The target was an ABM domain-containing protein from Halieaceae, and its sequence may represent a single domain.

Target sequence: MIIVTGTIESSEESIEAIKGAIAELEQATRAEEGCIDYVFSVELSRPDCIRIAEKWASKEALMAHMGQPHMATFQQAIAEHPPKSLDLKFFEAEETSLG

The site comprised a helical stretch, a short loop and the adjoining strand. The binder was an antibody Fv.

Starting sequences: VH: EVQLVESGGGLVQPGGSLRLSCAASGFTITFSGIHWVRQAPGKGLEWVAGIDIDEGDTYYADSVKGRFTISADTSKNTAYLQMNSLRAEDTAVYYCARDLFFGLGALDYWGQGTLVTVSS VL: DIQMTQSPSSLSASVGDRVTITCRASQFDKDAIVAWYQQKPGKAPKLLIYGDSFLHSGVPSRFSGSGSGTDFTLTISSLQPEDFATYYCQQDYDHRLTFGQGTKVEIK

Predicted starting complex, target first:
């Protein structure tokens, strides 16, 4: 299983401008084979900051996602309202329990 | 749409310098890798340099290391290749290309290329 | 340092033929992934296949990629007149890219 965590630093105005594009991206991505979780969230204490959480069944599923048309559409929307920074981290992981 | 436009090519003497520009539109280079790939007349593709703009990391082919410098200006959405100590074997069409998202290492969009000729 | 060796260096085929191009990496890398490009004379290359086997957007389904370890293939299931071009494989190892020497496909 692949876990993706991310942080986008932007502005409240830019985030508002791309909310529709984000919703469309989430809907299309959640329909992909191997997508377990896919969500963008605004931090409550930093409304100019987006947190990204993704969960993919396999590396192959994530690689297929990167080439999807809805990713290209989203990248075009982002270019109109560019963030200040993006940081993504990828983890190969297995779910575990604490007890 | 996604577009990459190279400029700055031309005729230069051996030992000279030239700076290539790669202007991007339709995406922000901040989230992409940018690579320079060259093609000598009648030859195949040769990777020259790459930059991971988000991480600030740069990478070079052994043939150009120490002579070429790749850089980016995110405020202008533009990448650059500074070429110093040019040699005849550096004569080529130079393409800039986008590295599709984070470690795929696949170049999904390419510019039209700009010709660099190193000749006495 | 990974070197990519393509075979054949050129071939000639008829419309409708199945064409296979191979690419071999000089060393094994369990995380190795390969991309394939098409280049027509006087034009920039175009991405066909990424991640060994994934078809880039807008690429006809007659193109397919396969392989693992050190051996990778590009297949054109039914060659068309517009497929006259030079094809390149390429590997990414630690953000350093290596291209194969190219395979020229000529239509009879």

Numbering is sequential along each chain. Binder residues are marked heavy or light, and unmarked residues are the target's. All structures and binding outcomes were computed, and none was measured. Each variant was compared with the parent sequence, the best design up to that point.

The first variant combined heavy D54E in CDR-H2 with light G51F and F54G in CDR-L2. The starting design had no reliably modelled binding position, so the original contacts were unknown. With these changes, the binder was predicted to bind worse. Its placement remained uncertain, leaving the loss unexplained.

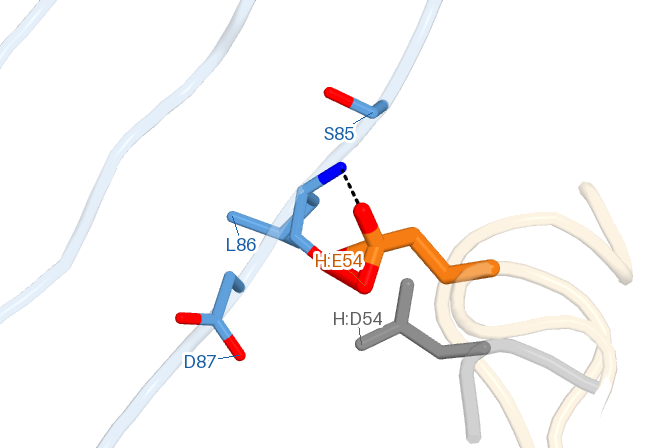
Heavy D54E near Ser85, Leu86 and Asp87, with the old side chain gray, the new one orange and target residues blue, as in all close-ups. Only one of the repeated predictions is pictured each time, with dashes for its possible hydrogen bonds; some don't hold up in repeat predictions, and the text doesn't count them.

Heavy E55M replaced a CDR-H2 acid of unknown contacts with a hydrophobic side chain. Predicted affinity hardly moved. No dependable interface emerged, and the change was not kept.

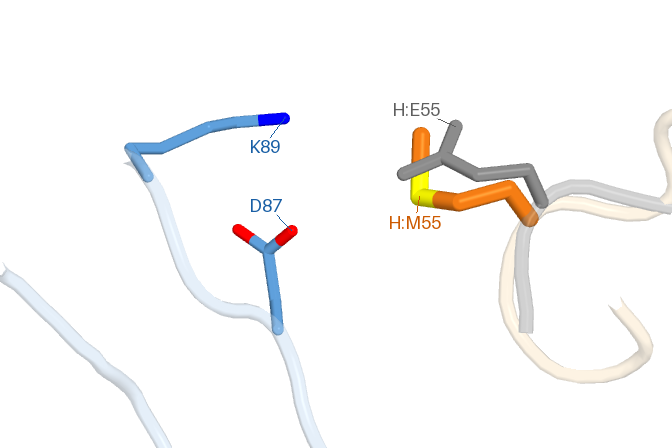
Heavy E55M near Asp87 and Lys89.

Heavy T28L in CDR-H1 and L104P in CDR-H3 also altered residues without established contacts. Together they were neutral for predicted binding. Heavy Leu28 lay against Ala79 and Pro82, and heavy Pro104 grazed Met63, but these contacts brought no net gain and the parent sequence stood.

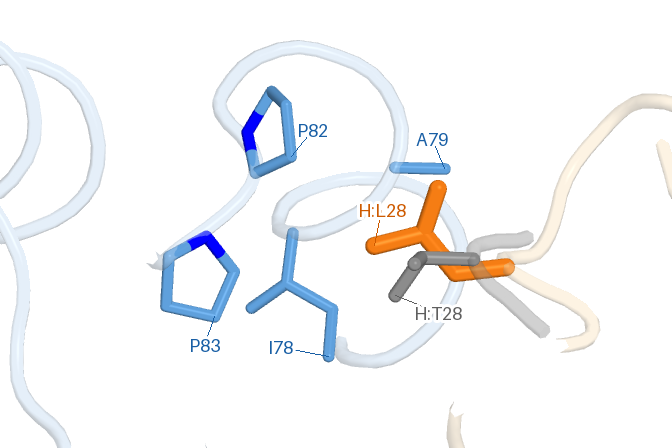
Heavy T28L near Ile78, Ala79, Pro82 and Pro83.

Heavy F102L in CDR-H3 and light Y50R in the framework replaced two aromatic residues whose partners were unknown. The resulting binder was expected to bind worse. It could not be placed reliably, so neither change could be singled out.

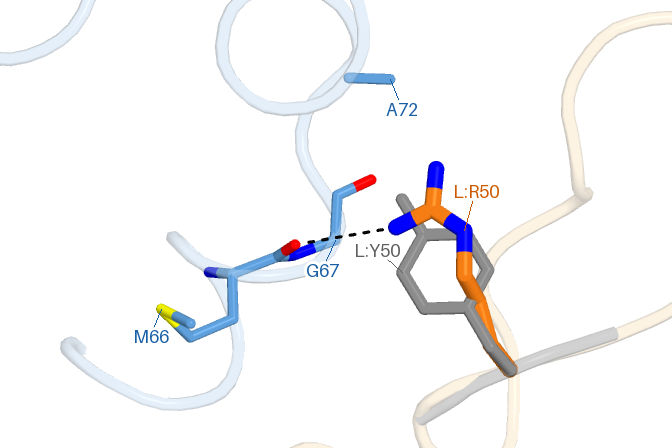
Light Y50R near Met66, Gly67 and Ala72, with the old binder laid onto the new pose.

Heavy T30Q in CDR-H1 was paired with light I33Y in CDR-L1, again at positions with undefined contacts. Predicted affinity rose, and this variant became the parent sequence. Heavy Gln30 hydrogen-bonded to the Lys84 backbone, while light Tyr33 hydrogen-bonded to Lys59 and rested against Met63. Longer side chains with polar tips may have anchored both ends of the site, although their contributions were not separated.

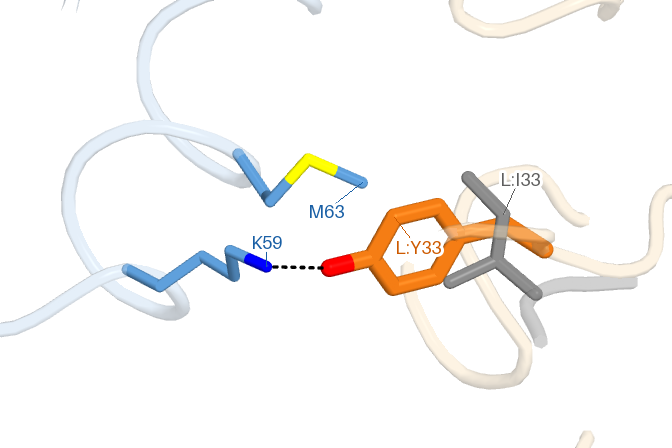
Light I33Y near Lys59 and Met63.

Light F54I replaced a ring that lay against Glu60, Met63 and Ala64. It was a large improvement for predicted binding and was carried forward. Light Ile54 kept the Met63 and Ala64 contacts. Elsewhere, heavy Thr28 gained Ala79 and heavy Leu100 gained Met66 and Gly67, while heavy Leu104 lost Met66 and light Tyr50 lost Gly67. A smaller but still substantial hydrophobic side chain probably let the Fv settle differently against the helix.

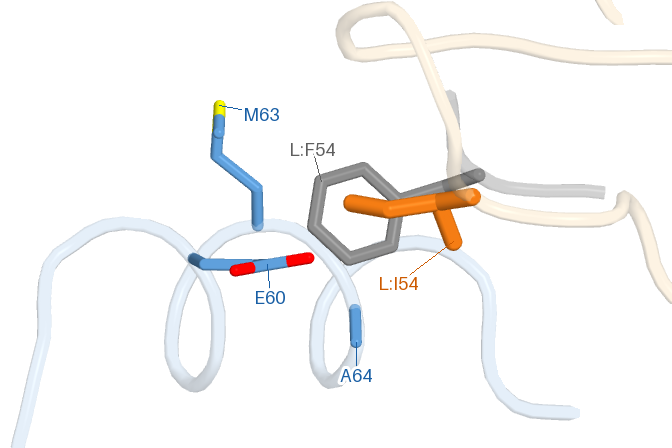
Light F54I near Glu60, Met63 and Ala64.

Heavy D54Q and G103L changed an aspartate that brushed Leu86 and a CDR-H3 glycine with no persistent contact. The binder was predicted to bind far worse. It no longer had a reliable placement, and this variant alone could not show which change was responsible.

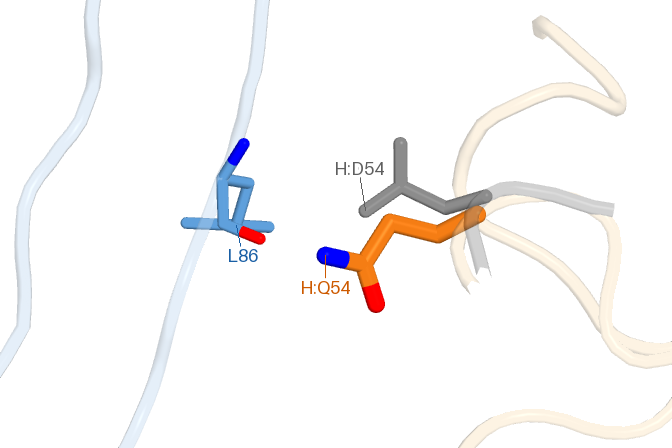
Heavy D54Q near Leu86, with the variant laid onto the earlier design's pose.

Heavy G103L was then made alone, at the same non-contacting glycine. Computed affinity fell sharply. The placement again became uncertain, so this change sufficed for a loss like the preceding one. Glycine may have allowed a loop conformation, or a close approach to the target, that leucine could not.

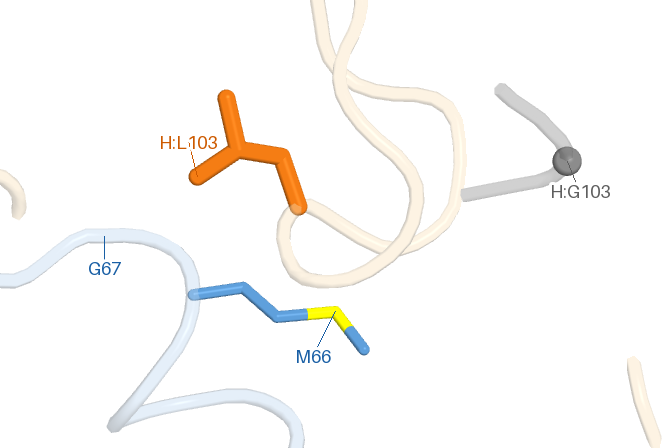
Heavy G103L near Met66 and Gly67, with the variant laid onto the earlier design's pose.

Heavy G103L was next combined with light S53K, at a CDR-L2 serine that just reached Glu60. The pair was a large setback for predicted binding. No dependable interface remained, and any effect of the lysine was probably masked by the leucine.

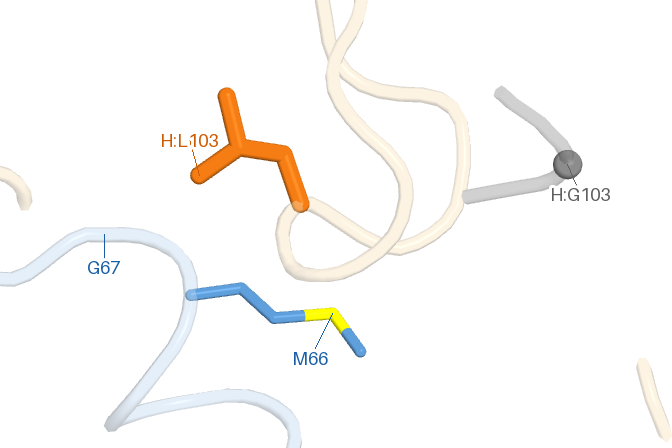
Heavy G103L near Met66 and Gly67, with this variant laid onto the earlier design's pose.

Heavy F31L, light D31E and light G51R were introduced together. Heavy Phe31 had covered Pro83, Ser85 and Leu86, light Asp31 had formed a salt bridge with Lys59, and light Gly51 had skimmed Met63. The variant was expected to bind far worse, and its position was unresolved. Loss of the ring, altered salt-bridge geometry or crowding by arginine could each have contributed.

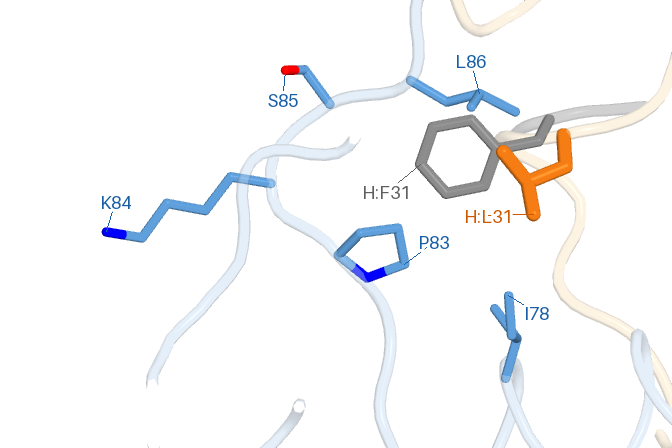
Heavy F31L near Ile78, Pro83, Lys84, Ser85 and Leu86.

Heavy F31Y added a hydroxyl to that same ring over Pro83, Ser85 and Leu86. Predicted affinity moved downward. The tyrosine retained all three contacts and added a hydrogen bond to the Leu86 backbone, so the contacts did not explain the loss. Stripping water from the hydroxyl may have cost more than the bond returned.

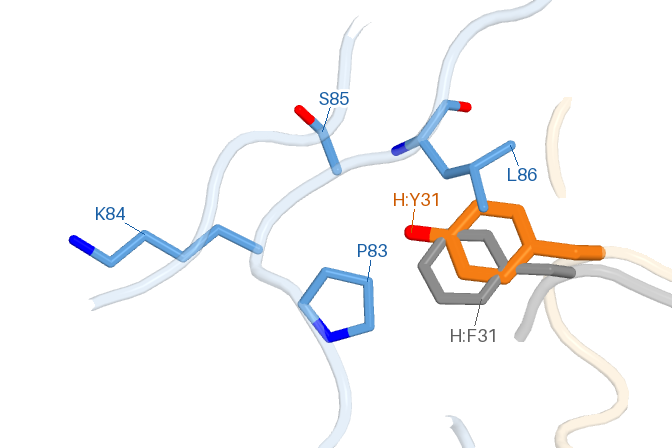
Heavy F31Y near Pro83, Lys84, Ser85 and Leu86.

Heavy T28L was combined with heavy R98K and L100M in CDR-H3. Heavy Thr28 had contacted Ala79, heavy Arg98 had hydrogen-bonded to Gln75, and heavy Leu100 had rested on Met66 and Gly67. The set improved predicted binding and entered the parent sequence. Heavy Leu28 reached Ile78, Ala79 and Pro82, heavy Lys98 only grazed Gln75, and heavy Met100 kept both contacts. Broader hydrophobic coverage by the leucine was a plausible cause, though it was not isolated and had brought no gain alongside heavy L104P in the starting design.

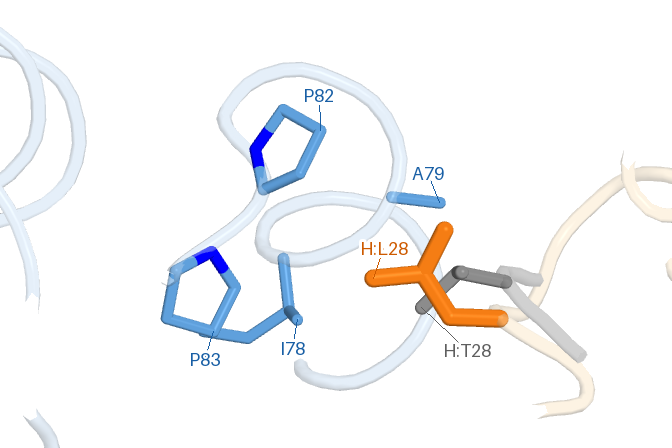
Heavy T28L near Ile78, Ala79, Pro82 and Pro83.

Heavy M100L reverted the methionine lying on Met66 and Gly67. The binder was predicted to bind about the same, and methionine was retained. The leucine touched only Gly67, suggesting that either side chain served and that the preceding gain arose mainly from the other two changes.

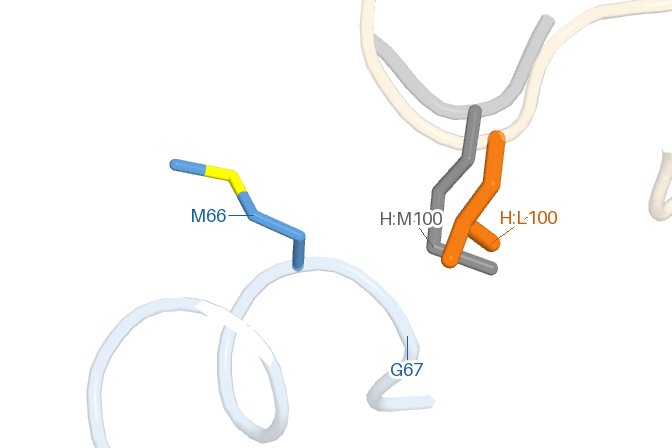
Heavy M100L near Met66 and Gly67.

Heavy D54Q was combined with light V34A, S53K and H56F. Heavy Asp54 had brushed Leu86 and light His56 had brushed Gly67, whereas light Val34 and Ser53 had no lasting contacts in this parent sequence. Computed affinity moved upward, and all four changes were kept. Heavy Gln54 hydrogen-bonded to the Leu86 backbone, light Lys53 formed a salt bridge with Glu60, and light Ile54 gained contact with Glu60. Light Ala34 made no steady contact, and light Phe56 still only grazed Gly67. The two new polar interactions, both from changes previously tested only with heavy G103L, were the likeliest contributors.

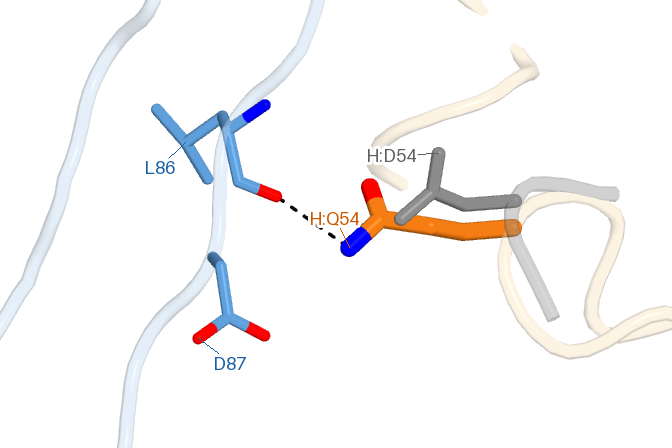
Heavy D54Q near Leu86 and Asp87.

Heavy G26N in CDR-H1 was made with light Y33K and I54V. Heavy Gly26 had lightly touched Gln75, Gln76 and Ala79. Light Tyr33 had hydrogen-bonded to Lys59 and lain against it and Met63, and light Ile54 had contacted Glu60, Met63 and Ala64. The combination was a large setback for predicted binding. Heavy Asn26 met Gln76 and formed a backbone-to-backbone hydrogen bond with it, but light Lys33 kept only Met63 and light Val54 only Ala64. The salt bridge from light Asp31 to Lys59 also disappeared. Repulsion between the lysines and reduced coverage of the helix probably outweighed the new bond.

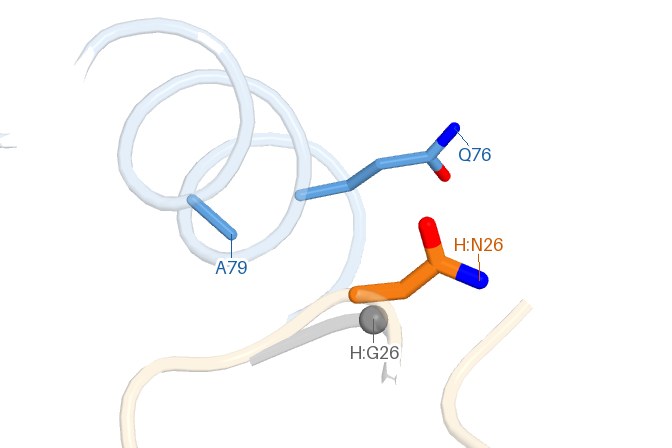
Heavy G26N near Gln76 and Ala79.

The best design was the variant that added heavy D54Q and light V34A, S53K and H56F. It also carried heavy T28L, T30Q, R98K and L100M and light I33Y and F54I. It had a confidently modelled interface and was predicted to bind far better than the starting design.

Final sequences: VH: EVQLVESGGGLVQPGGSLRLSCAASGFLIQFSGIHWVRQAPGKGLEWVAGIDIQEGDTYYADSVKGRFTISADTSKNTAYLQMNSLRAEDTAVYYCAKDMFFGLGALDYWGQGTLVTVSS VL: DIQMTQSPSSLSASVGDRVTITCRASQFDKDAYAAWYQQKPGKAPKLLIYGDKILFSGVPSRFSGSGSGTDFTLTISSLQPEDFATYYCQQDYDHRLTFGQGTKVEIK

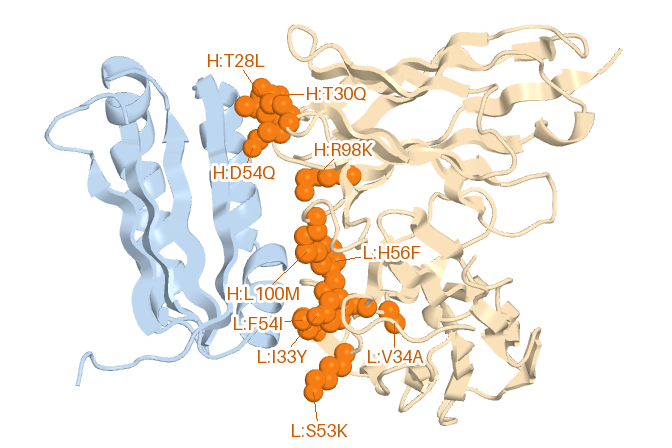
The final complex, with the target pale blue, the binder pale orange and side chains that differ from the start as orange spheres.

Overall, the predictions favored hydrophobic coverage with polar anchors at the edges. On the helix, this meant a mid-sized branched side chain at light 54 over Met63 and Ala64, tyrosine at light 33 against Lys59 and Met63, and complementary charges, with light Asp31 facing Lys59 and light Lys53 facing Glu60. Light Tyr50 hydrogen-bonded to the helix backbone, and light Ser57 met Pro69. Methionine or leucine suited heavy 100 near Gly67, flanked by heavy Phe101 on Met66 and Phe90 and heavy Leu104 on Met63. Toward the loop and strand, the favored design used leucine at heavy 28 against Ile78, Ala79 and Pro82, phenylalanine at heavy 31, and glutamine at heavy 54 to reach the Leu86 backbone. The predictions argued most directly against replacing heavy Gly103 with a bulky leucine or adding a hydroxyl to heavy Phe31. From combined changes only, they also disfavored a positive charge beside Lys59 and shrinking light 54 below isoleucine.